This site on acireductone dioxygenase from Endopterygota poses a mixed chemical problem. Aromatic and aliphatic side chains lie among charged and polar ones, spread over helix, strand and loop, so a binder must cover the greasy surface while leaving the polar groups with partners. The binder here is a 125-residue nanobody. All structures and binding effects described are model predictions, and experiments might show something different.

Target sequence: MVRAWYMDSSDADQRLEHHRQPPEFVSLDNLFAATGVEYFKINHLNYETDATLKELREKRGYSYEDEITCSKECLSNYEEKLKNFFTEHLHTDEEIRLVLDGSGYFDVRDKDDQWIRIEVTAGDLIIIPSGIYHRFTLDTNNYIKAKRYFVGEPVWLPYNRPAENMDCRKQYLNRLQKGFEVPLV

Starting nanobody: QVQLQESGGGLVQAGGSLRLSCTTSGFTFSNGILSWFRQAPGEEREFVGAIIRSTGRTYYADSVKGRFTISRDNAKNTFYLQMNSLKTEDTAVYYCAADDFVSYNPNSEKLYGYWGQGTQVTVSS

A model of the two together, with the target as the first chain:
């Protein structure tokens, strides 16, 4: 279902898989330990009544939601927005995404500053920690529909790398050093 | 289809104030962003400021911070640029722009697909 792997160093099209040779897959448990990224399986066809999503929103306070579709048909200035998504950055908020349809890649840095690519498809909910360097790209299908969640009102402004002096970055690095708590649900 | 129309431009003395309006129509985005850009003769178009429709959070270029204020009236589908303490270097054609806010870079004009026709602001000495 959800897959994650260490990326190669190729400059080829960002929307390709970018596997190392041989492929180096990362389990969900190892992904969480190395990065703090959390994964939850959601019934995307009935997400409004999904018990896991309801519990996440209640316990973690994900009160804000909207829905986006990234495709040439739905998104003005599509190519410029693709480049923007792929610029390495961090946020002061957690990045919570539930994929409703289509697919894409979230790339995150691990403790050794290596890229881990996370493939997401319909029913995948991913939580990217505040302060982690990451980026997003579509795959070669050029289409994703997703829900976005936030605690309260979002802070939309990204902080491009380097951003080492930000409090959220320092707090993230401290959590990475001490070890992440077991995910709540 | 999304359409934007600026109004409120004109001639004003340095130190004066002026309020621009941008009326939107056909806007179906639940999470939209509205920006003001300006272009002086012979210059590149530059970012002035932006407001996130859903949250009201604003961003400003350094050259206008403390002098310009962006606000919104969602019921009227209208956004405003209040310009105070105007300087002759504020003379430009002012454009409003809008898009679905899937981007985190409010100051990048290349990310906006919808633009008004522009309104002239002239600040005399």
């Amino acid at each position: 279902m959800v897959r994650a792997w260490y990326m190669d160093s190729s400059d080829a099209d960002q929307r390709l898989e970018h596997h190392r040779q041989p492929p180096e897959f990362v389990s969900l448990d190892n992904l969480f330990a190395a990065t703090g990224v959390e994964y939850f399986k959601i019934n995307h066809l009935n997400y409004e009544t999904d018990a896991t999503l309801k519990e996440l929103r209640e316990k973690r306070g994900y009160s804000y939601e909207d829905e986006i579709t990234c495709s040439k048909e739905c998104l003005s200035n599509y190519e410029e927005k693709l480049k923007n998504f792929f610029t390495e950055h961090l946020h002061t908020d957690e990045e919570i995404r539930l994929v409703l349809d289509g697919s894409g890649y979230f790339d995150v840095r691990d403790k050794d500053d290596q890229w881990i690519r996370i493939e997401v498809t319909a029913g995948d909910l991913i939580i990217i920690p505040s302060g982690i360097y990451h980026r997003f790209t579509l795959d070669t299908n050029n289409y994703i529909k997703a829900k976005r969640y936030f605690v309260g009102e979002p802070v939309w402004l990204p902080y491009n790398r380097p951003a080492e002096n930000m409090d959220c970055r320092k707090q993230y690095l401290n959590r990475l050093q001490k070890g992440f708590e077991v995910p709540l649900v | 289809q999304v359409q934007l129309q600026e109004s409120g431009g004109g001639l004003v003395q340095a130190g004066g104030s002026l309020r621009l309006s941008c009326t939107t129509s056909g806007f179906t985005f639940s999470n939209g962003i509205l920006s003001w850009f300006r272009q002086a003769p012979g210059e590149e178009r530059e970012f002035v400021g932006a407001i996130i429709r859903s949250t009201g959070r604003t961003y400003y270029a350094d050259s206008v911070k403390g002098r310009f204020t962006i606000s919104r009236d969602n019921a009227k589908n209208t956004f405003y640029l209040q310009m105070n303490s105007l300087k002759t270097e504020d003379t430009a054609v002012y454009y409003c722009a809008a898009d679905d806010f899937v981007s985190y870079n409010p100051n990048s004009e290349k990310l906006y697909g919808y633009w008004g026709q522009g309104t002239q602001v002239t600040v005399s000495s």

Numbering is sequential along each chain and follows no antibody scheme. At the start, the nanobody's third binding loop, CDR3, supplies most contacts, reaching from target Ser76 and Lys81 to Trp156 and Pro158. CDR2 lies against target Glu153, Trp156 and Leu157.

## Mutant 1: Arg57 and Pro106

The first mutant has glycine in place of Arg57 in CDR2 and isoleucine in place of Pro106 in CDR3. The arginine only grazes target Pro154 and Val155, while the proline rests on target Leu157. The pair is predicted to boost binding and becomes the running best.

Ile106 lies against target Trp156, and Gly57 brushes target Glu153. Binder Thr55 gains contact with target Tyr64 and the Gly113 backbone bonds to target Asn77, although binder Tyr104 loses its hydrogen bond to target Arg97. Covering the tryptophan plausibly helps, but this comparison cannot separate the two mutations.

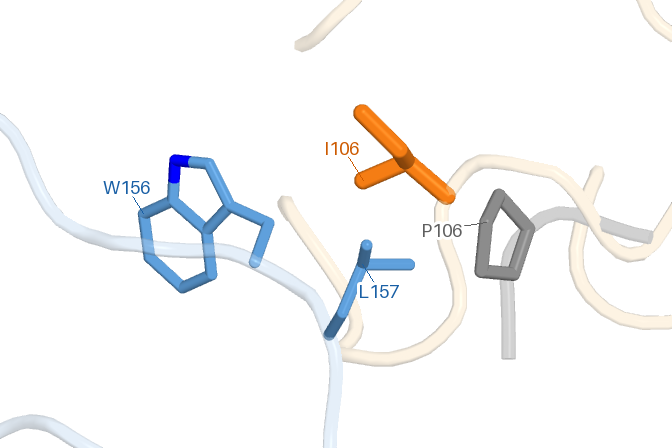
Isoleucine in place of Pro106, with the old side chain gray, the new one orange, and target Trp156 and Leu157 blue. Each close-up shows one of several predicted models, with close polar atoms joined by dashes; the text goes by what most predictions agree on, which may be fewer bonds.

## Mutant 2: Tyr114

Leucine stands in place of Tyr114, a CDR3 residue in marginal contact with target Ser76. Predicted binding is essentially unchanged, and the tyrosine stays. The leucine finds no lasting partner, suggesting that this position contributes little to the interface.

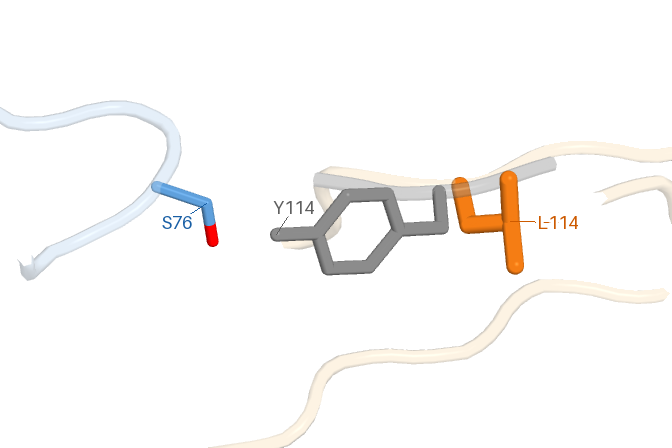
Leucine in place of Tyr114, with target Ser76.

## Mutant 3: Ile106

This mutant carries methionine in place of Ile106, which sits against target Trp156. It is inferior by the score, so isoleucine is retained. Methionine reaches the same tryptophan, and the contacts do not explain the difference. Its more flexible chain may cost more to hold in position.

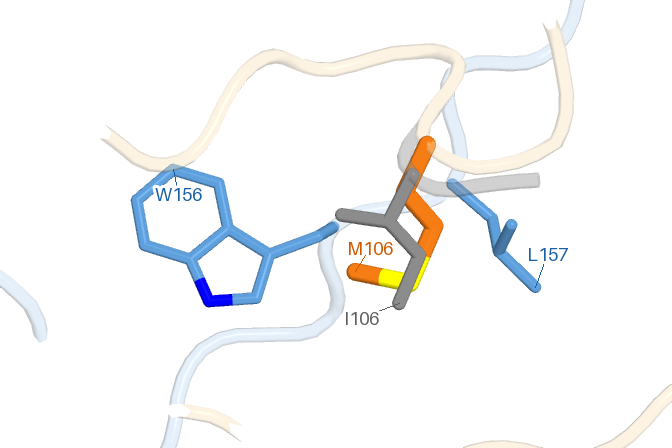
Methionine in place of Ile106, with target Trp156 and Leu157.

## Mutant 4: Val102 and Tyr104

CDR3 receives leucine in place of Val102 and proline in place of Tyr104. The valine touches target Trp156 and bonds through its backbone to Arg148. The tyrosine contacts target His91, Phe150, Trp156, Leu157 and Pro158, with a backbone hydrogen bond to Asn84. Together the mutations are predicted to diminish binding, and neither is kept.

Leu102 preserves the valine's contacts, whereas Pro104 has only contact with target His91 and a backbone bond to Leu157. Binder Ile106 and Asn107 gain interactions, but Phe101 and Gly113 lose theirs with target Arg148 and Asn77, respectively. Removal of the broad aromatic ring is a likely cause, though it is not tested alone.

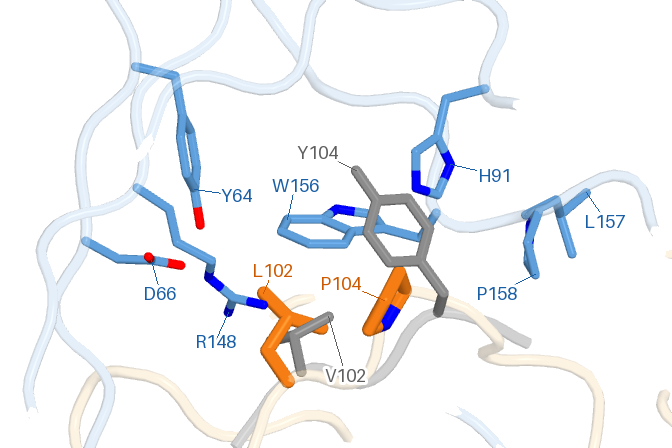
Proline in place of Tyr104 and leucine in place of Val102, with target residues including His91, Arg148 and Trp156.

## Mutant 5: Phe101 and Ser108

Here CDR3 has tyrosine in place of Phe101 and asparagine in place of Ser108. The phenylalanine nestles among target Ile68, Leu75, Lys81, Phe85 and Arg148, and the serine has no stable contact. By the score this mutant is superior, and both mutations pass into the running best.

Tyr101 still lies against target Ile68 and Leu75, while Asn108 remains unengaged. A hydroxyl may suit a hydrophobic patch bordered by charges, but the contacts offer no clear explanation and neither mutation can take sole credit.

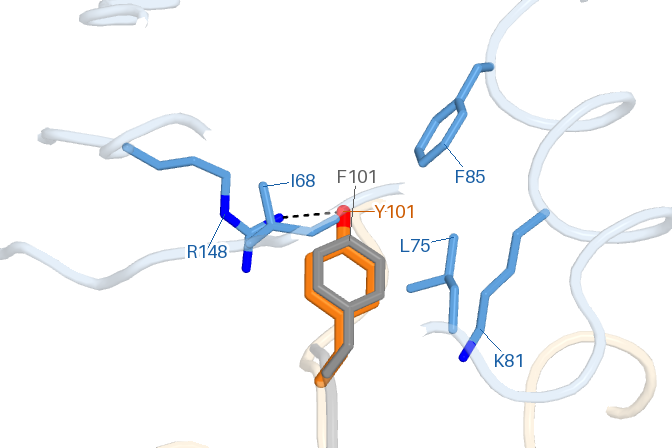
Tyrosine in place of Phe101, with target Ile68, Leu75, Lys81, Phe85 and Arg148.

## Mutant 6: Leu111

Threonine is put in place of Leu111, the CDR3 residue lying across Glu80, Lys81 and Asn84 on a target helix. The mutation is predicted to diminish binding and is dropped.

Thr111 makes only a backbone hydrogen bond to target Lys81. Binder Asn105 also loses its bond to target Asn84, and binder Thr55 its packing against target Glu153. Threonine is probably too short to cover the carbon portions of the helix's polar side chains.

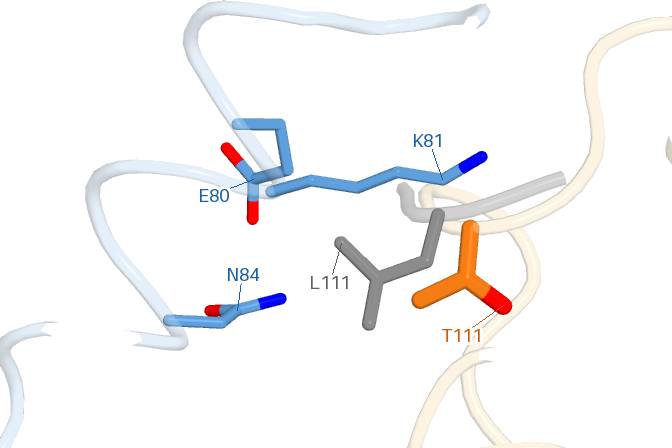
Threonine in place of Leu111, with target Glu80, Lys81 and Asn84.

## Mutant 7: Asn105

The next CDR3 mutation is methionine in place of Asn105, which hydrogen-bonds to target Asn84 and touches Pro158. The result is far inferior by the score, and the running best stands.

Methionine keeps the contact with target Pro158 and adds a backbone bond to Trp156, but the Asn84 bond disappears. Binder Ile106 also stops packing against the tryptophan. This position appears to need a compact polar group.

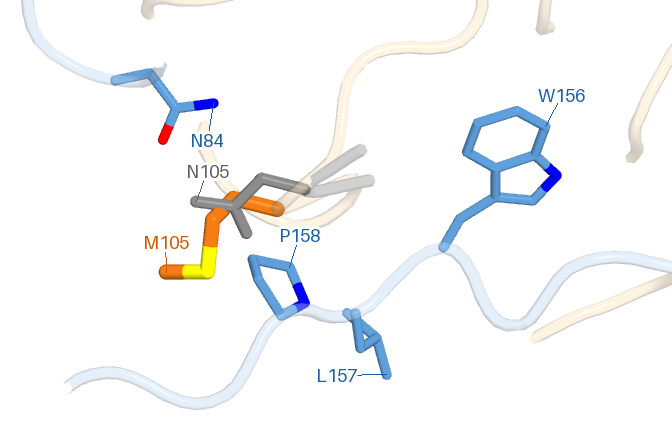
Methionine in place of Asn105, with target Asn84, Trp156, Leu157 and Pro158.

## Mutant 8: Gly56 and Val102

This mutant combines lysine in place of Gly56 in CDR2 with proline in place of Val102. The glycine has no regular partner, and the valine engages target Arg148 and Trp156. The combination is predicted to diminish binding, so both are discarded.

Lys56 makes no persistent contact, Pro102 retains the valine's interactions, and binder Asn31 gains hydrogen bonds to target Tyr64 and Asp66. These contacts leave the decline unexplained. Either removing a glycine or adding a proline could strain a loop.

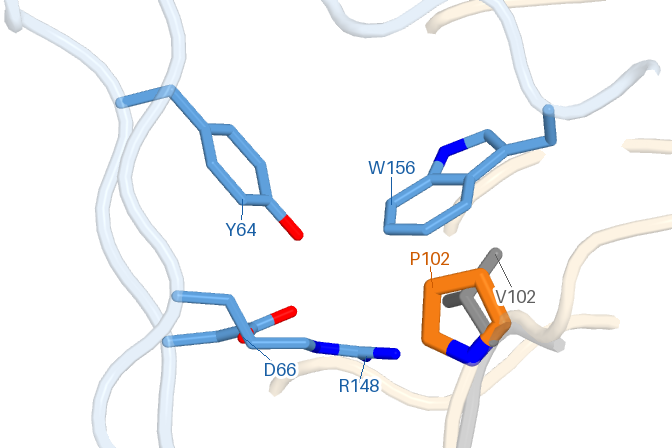
Proline in place of Val102, with target Tyr64, Asp66, Arg148 and Trp156.

## Mutant 9: Gly57

Arginine in place of Gly57 restores the starting residue where glycine just brushes target Glu153. The reversion is inferior by the score, and glycine is carried forward.

Arg57 settles against target Glu153, but binder Tyr59 loses its contact with target Trp156. The bulk of arginine may disturb its neighbours enough to outweigh any attraction to the glutamate.

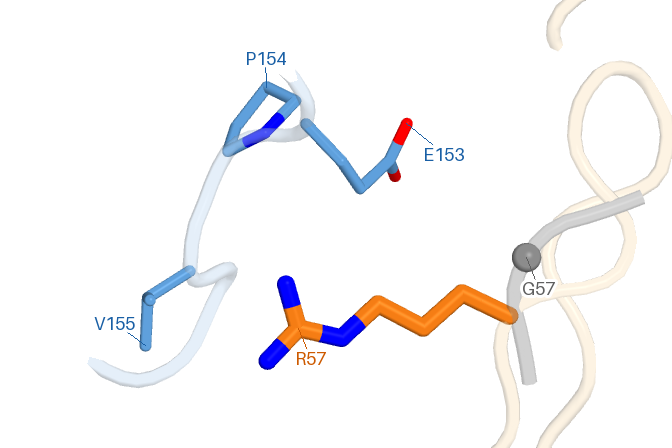
Arginine in place of Gly57, with target Glu153, Pro154 and Val155.

## Mutant 10: Thr55

CDR2 takes lysine in place of Thr55, which touches target Tyr64 and Glu153 and hydrogen-bonds to the latter. This is predicted to diminish binding, and threonine remains. Lys55 merely skims the glutamate. A short, well-placed hydroxyl seems to serve better here than a complementary charge on a long chain.

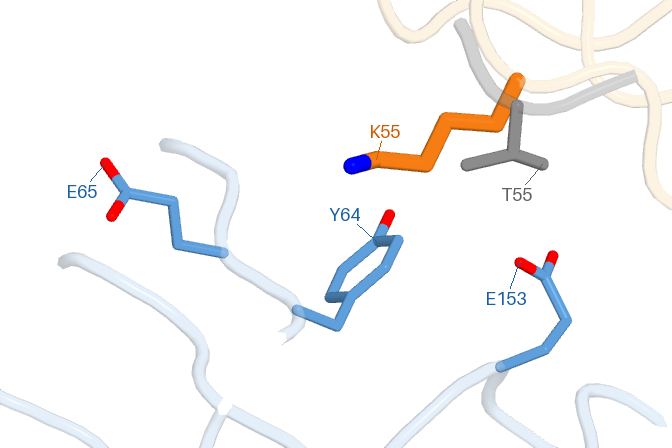
Lysine in place of Thr55, with target Tyr64, Glu65 and Glu153.

## Mutant 11: Val102

Tyrosine is tried in place of Val102, whose side chain meets target Trp156 and whose backbone bonds to Arg148. Binding is predicted to diminish sharply, so valine is kept.

Tyr102 still touches target Trp156 and forms hydrogen bonds to Tyr64 and Asp66, but the Arg148 bond is lost. Binder Tyr59 picks up target Pro154 and Val155, while binder Thr55 loses packing against target Glu153. The large ring probably displaces the surrounding loops at a cost that the new bonds do not repay.

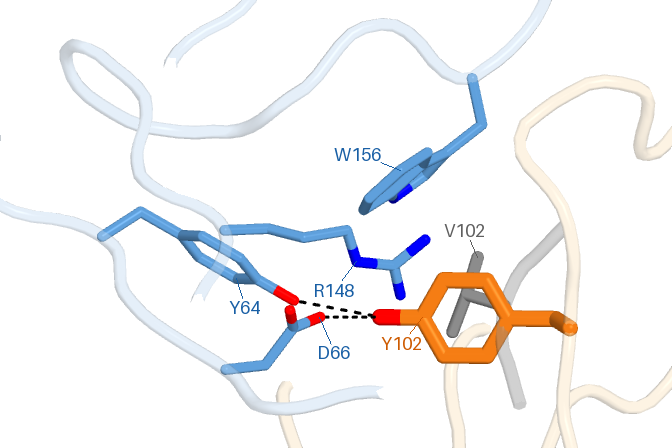
Tyrosine in place of Val102, with target Tyr64, Asp66, Arg148 and Trp156.

## Mutant 12: Leu111

Isoleucine in place of Leu111 moves the branch point of the side chain that spans target Glu80, Lys81 and Asn84. By the score the mutant is markedly inferior, and leucine stays.

Ile111 engages only target Lys81, through packing and a backbone hydrogen bond, and binder Asn105 again loses its bond to target Asn84. Isoleucine and threonine both branch next to the backbone, which suggests that leucine's shape matters beyond its size or hydrophobicity.

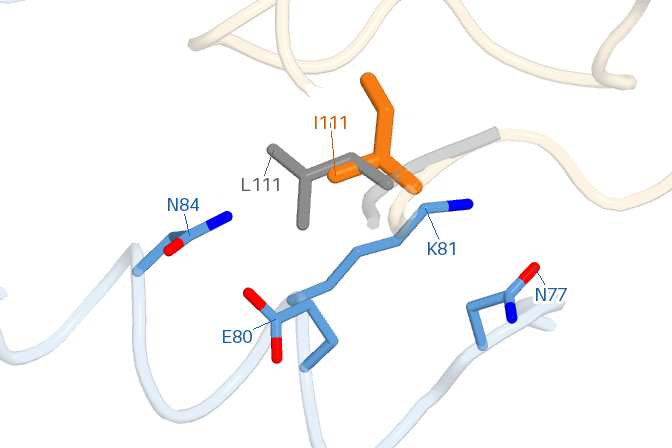
Isoleucine in place of Leu111, with target Asn77, Glu80, Lys81 and Asn84.

## Mutant 13: Asn105

Aspartate in place of Asn105 puts a negative charge on the residue that contacts target Asn84 and Pro158. The mutation is predicted to boost binding and joins the running best.

Asp105 keeps both interactions and adds a backbone bond to target Trp156, although binder Thr55 loses packing against target Glu153. Methionine also makes that backbone bond, so the advantage probably comes from forming it while still holding Asn84, whose amide can donate a hydrogen bond to the carboxylate.

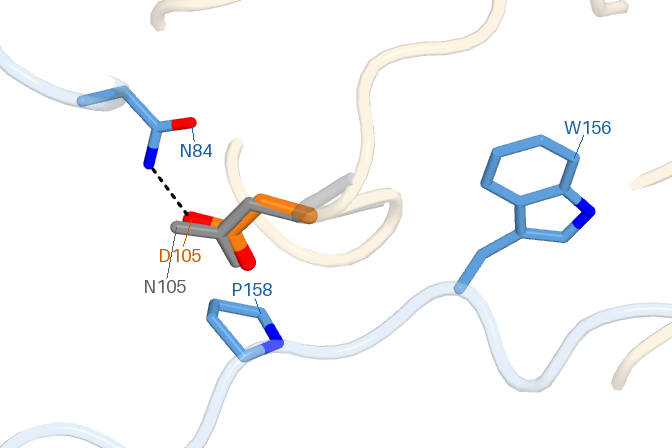
Aspartate in place of Asn105, with target Asn84, Trp156 and Pro158.

## Mutant 14: Ser54

This mutant has arginine in place of Ser54, a CDR2 residue with no consistent target contact. It is about level with the running best by the score and is not adopted. Arg54 grazes target Glu65, while binder Thr55 and Tyr104 gain contacts with target Glu153 and Asp93, respectively. The added charge may be too exposed to water to matter.

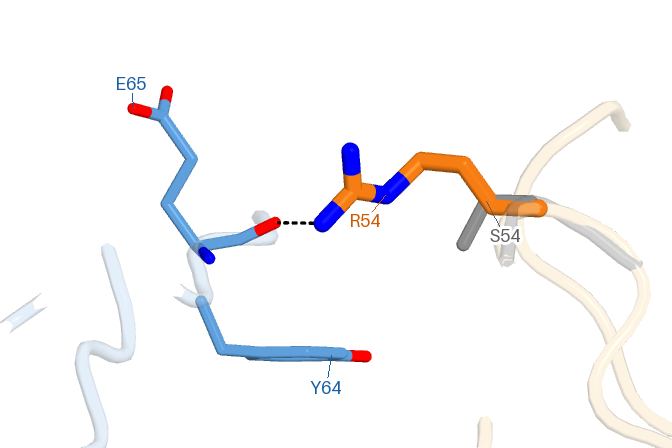
Arginine in place of Ser54, with target Tyr64 and Glu65.

## Mutant 15: Ser103

CDR3 receives proline in place of Ser103, which lightly touches target Lys81 and Trp156. Predicted binding hardly changes, and serine is retained. Pro103 only skims the tryptophan. Binder Tyr101 trades target Lys81 and Arg148 for Glu67, and binder Asn31 meets target Asp66, so gains and losses may cancel.

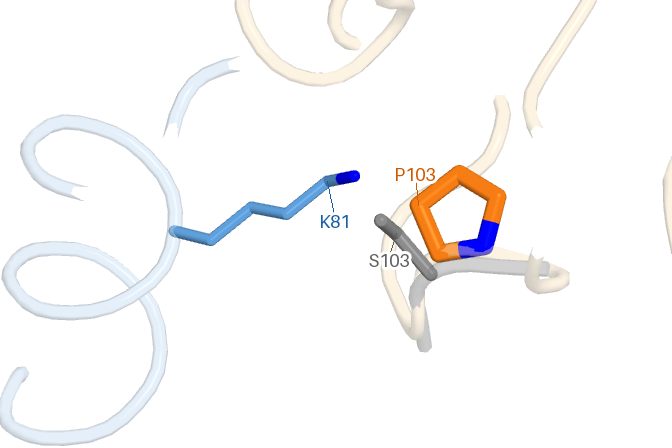
Proline in place of Ser103, with target Lys81.

## The resulting design

Mutant 13 is the overall best and is far superior to the starting nanobody by the score. It carries Gly57, Tyr101, Asp105, Ile106 and Asn108, and its interface is predicted with confidence.

Final sequence: QVQLQESGGGLVQAGGSLRLSCTTSGFTFSNGILSWFRQAPGEEREFVGAIIRSTGGTYYADSVKGRFTISRDNAKNTFYLQMNSLKTEDTAVYYCAADDYVSYDINNEKLYGYWGQGTQVTVSS

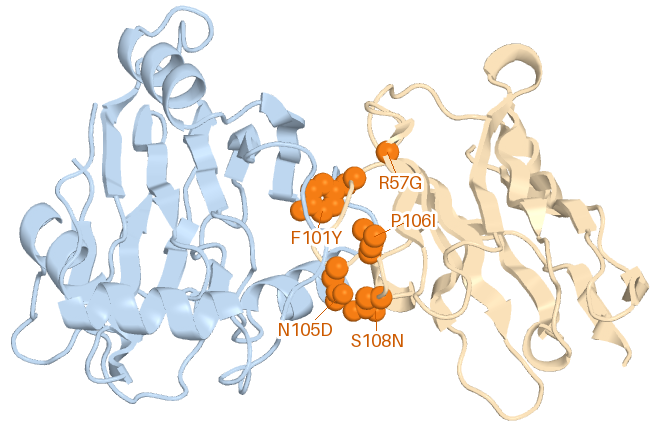
The whole final complex, with the target pale blue, the binder pale orange and side chains that differ from the start as orange spheres.

## What the target wants

The predictions favor an interface carried by CDR3, with binder Val102, Tyr104 and Ile106 gathered around target Trp156. Tyr104 also reaches target His91 and Phe150 and hydrogen-bonds to Asp93. A second binder ring, Tyr101, covers target Ile68 and Leu75 and bonds to Arg148, though the evidence for both tyrosines comes from paired mutations.

Along the target helix, the predictions favor leucine at binder position 111 and a short hydrogen-bond acceptor, preferably aspartate, at 105. Binder Asp99 adds a salt bridge to target Lys81. In CDR2, the small residues Thr55 and Gly57 are preferred beside target Glu153.

The choices to avoid, by these predictions, are long basic side chains at binder positions 55 and 57, a bulky ring at 102, methionine at 105 or 106, branching next to the backbone at 111 and, less certainly, proline at 102 or 104.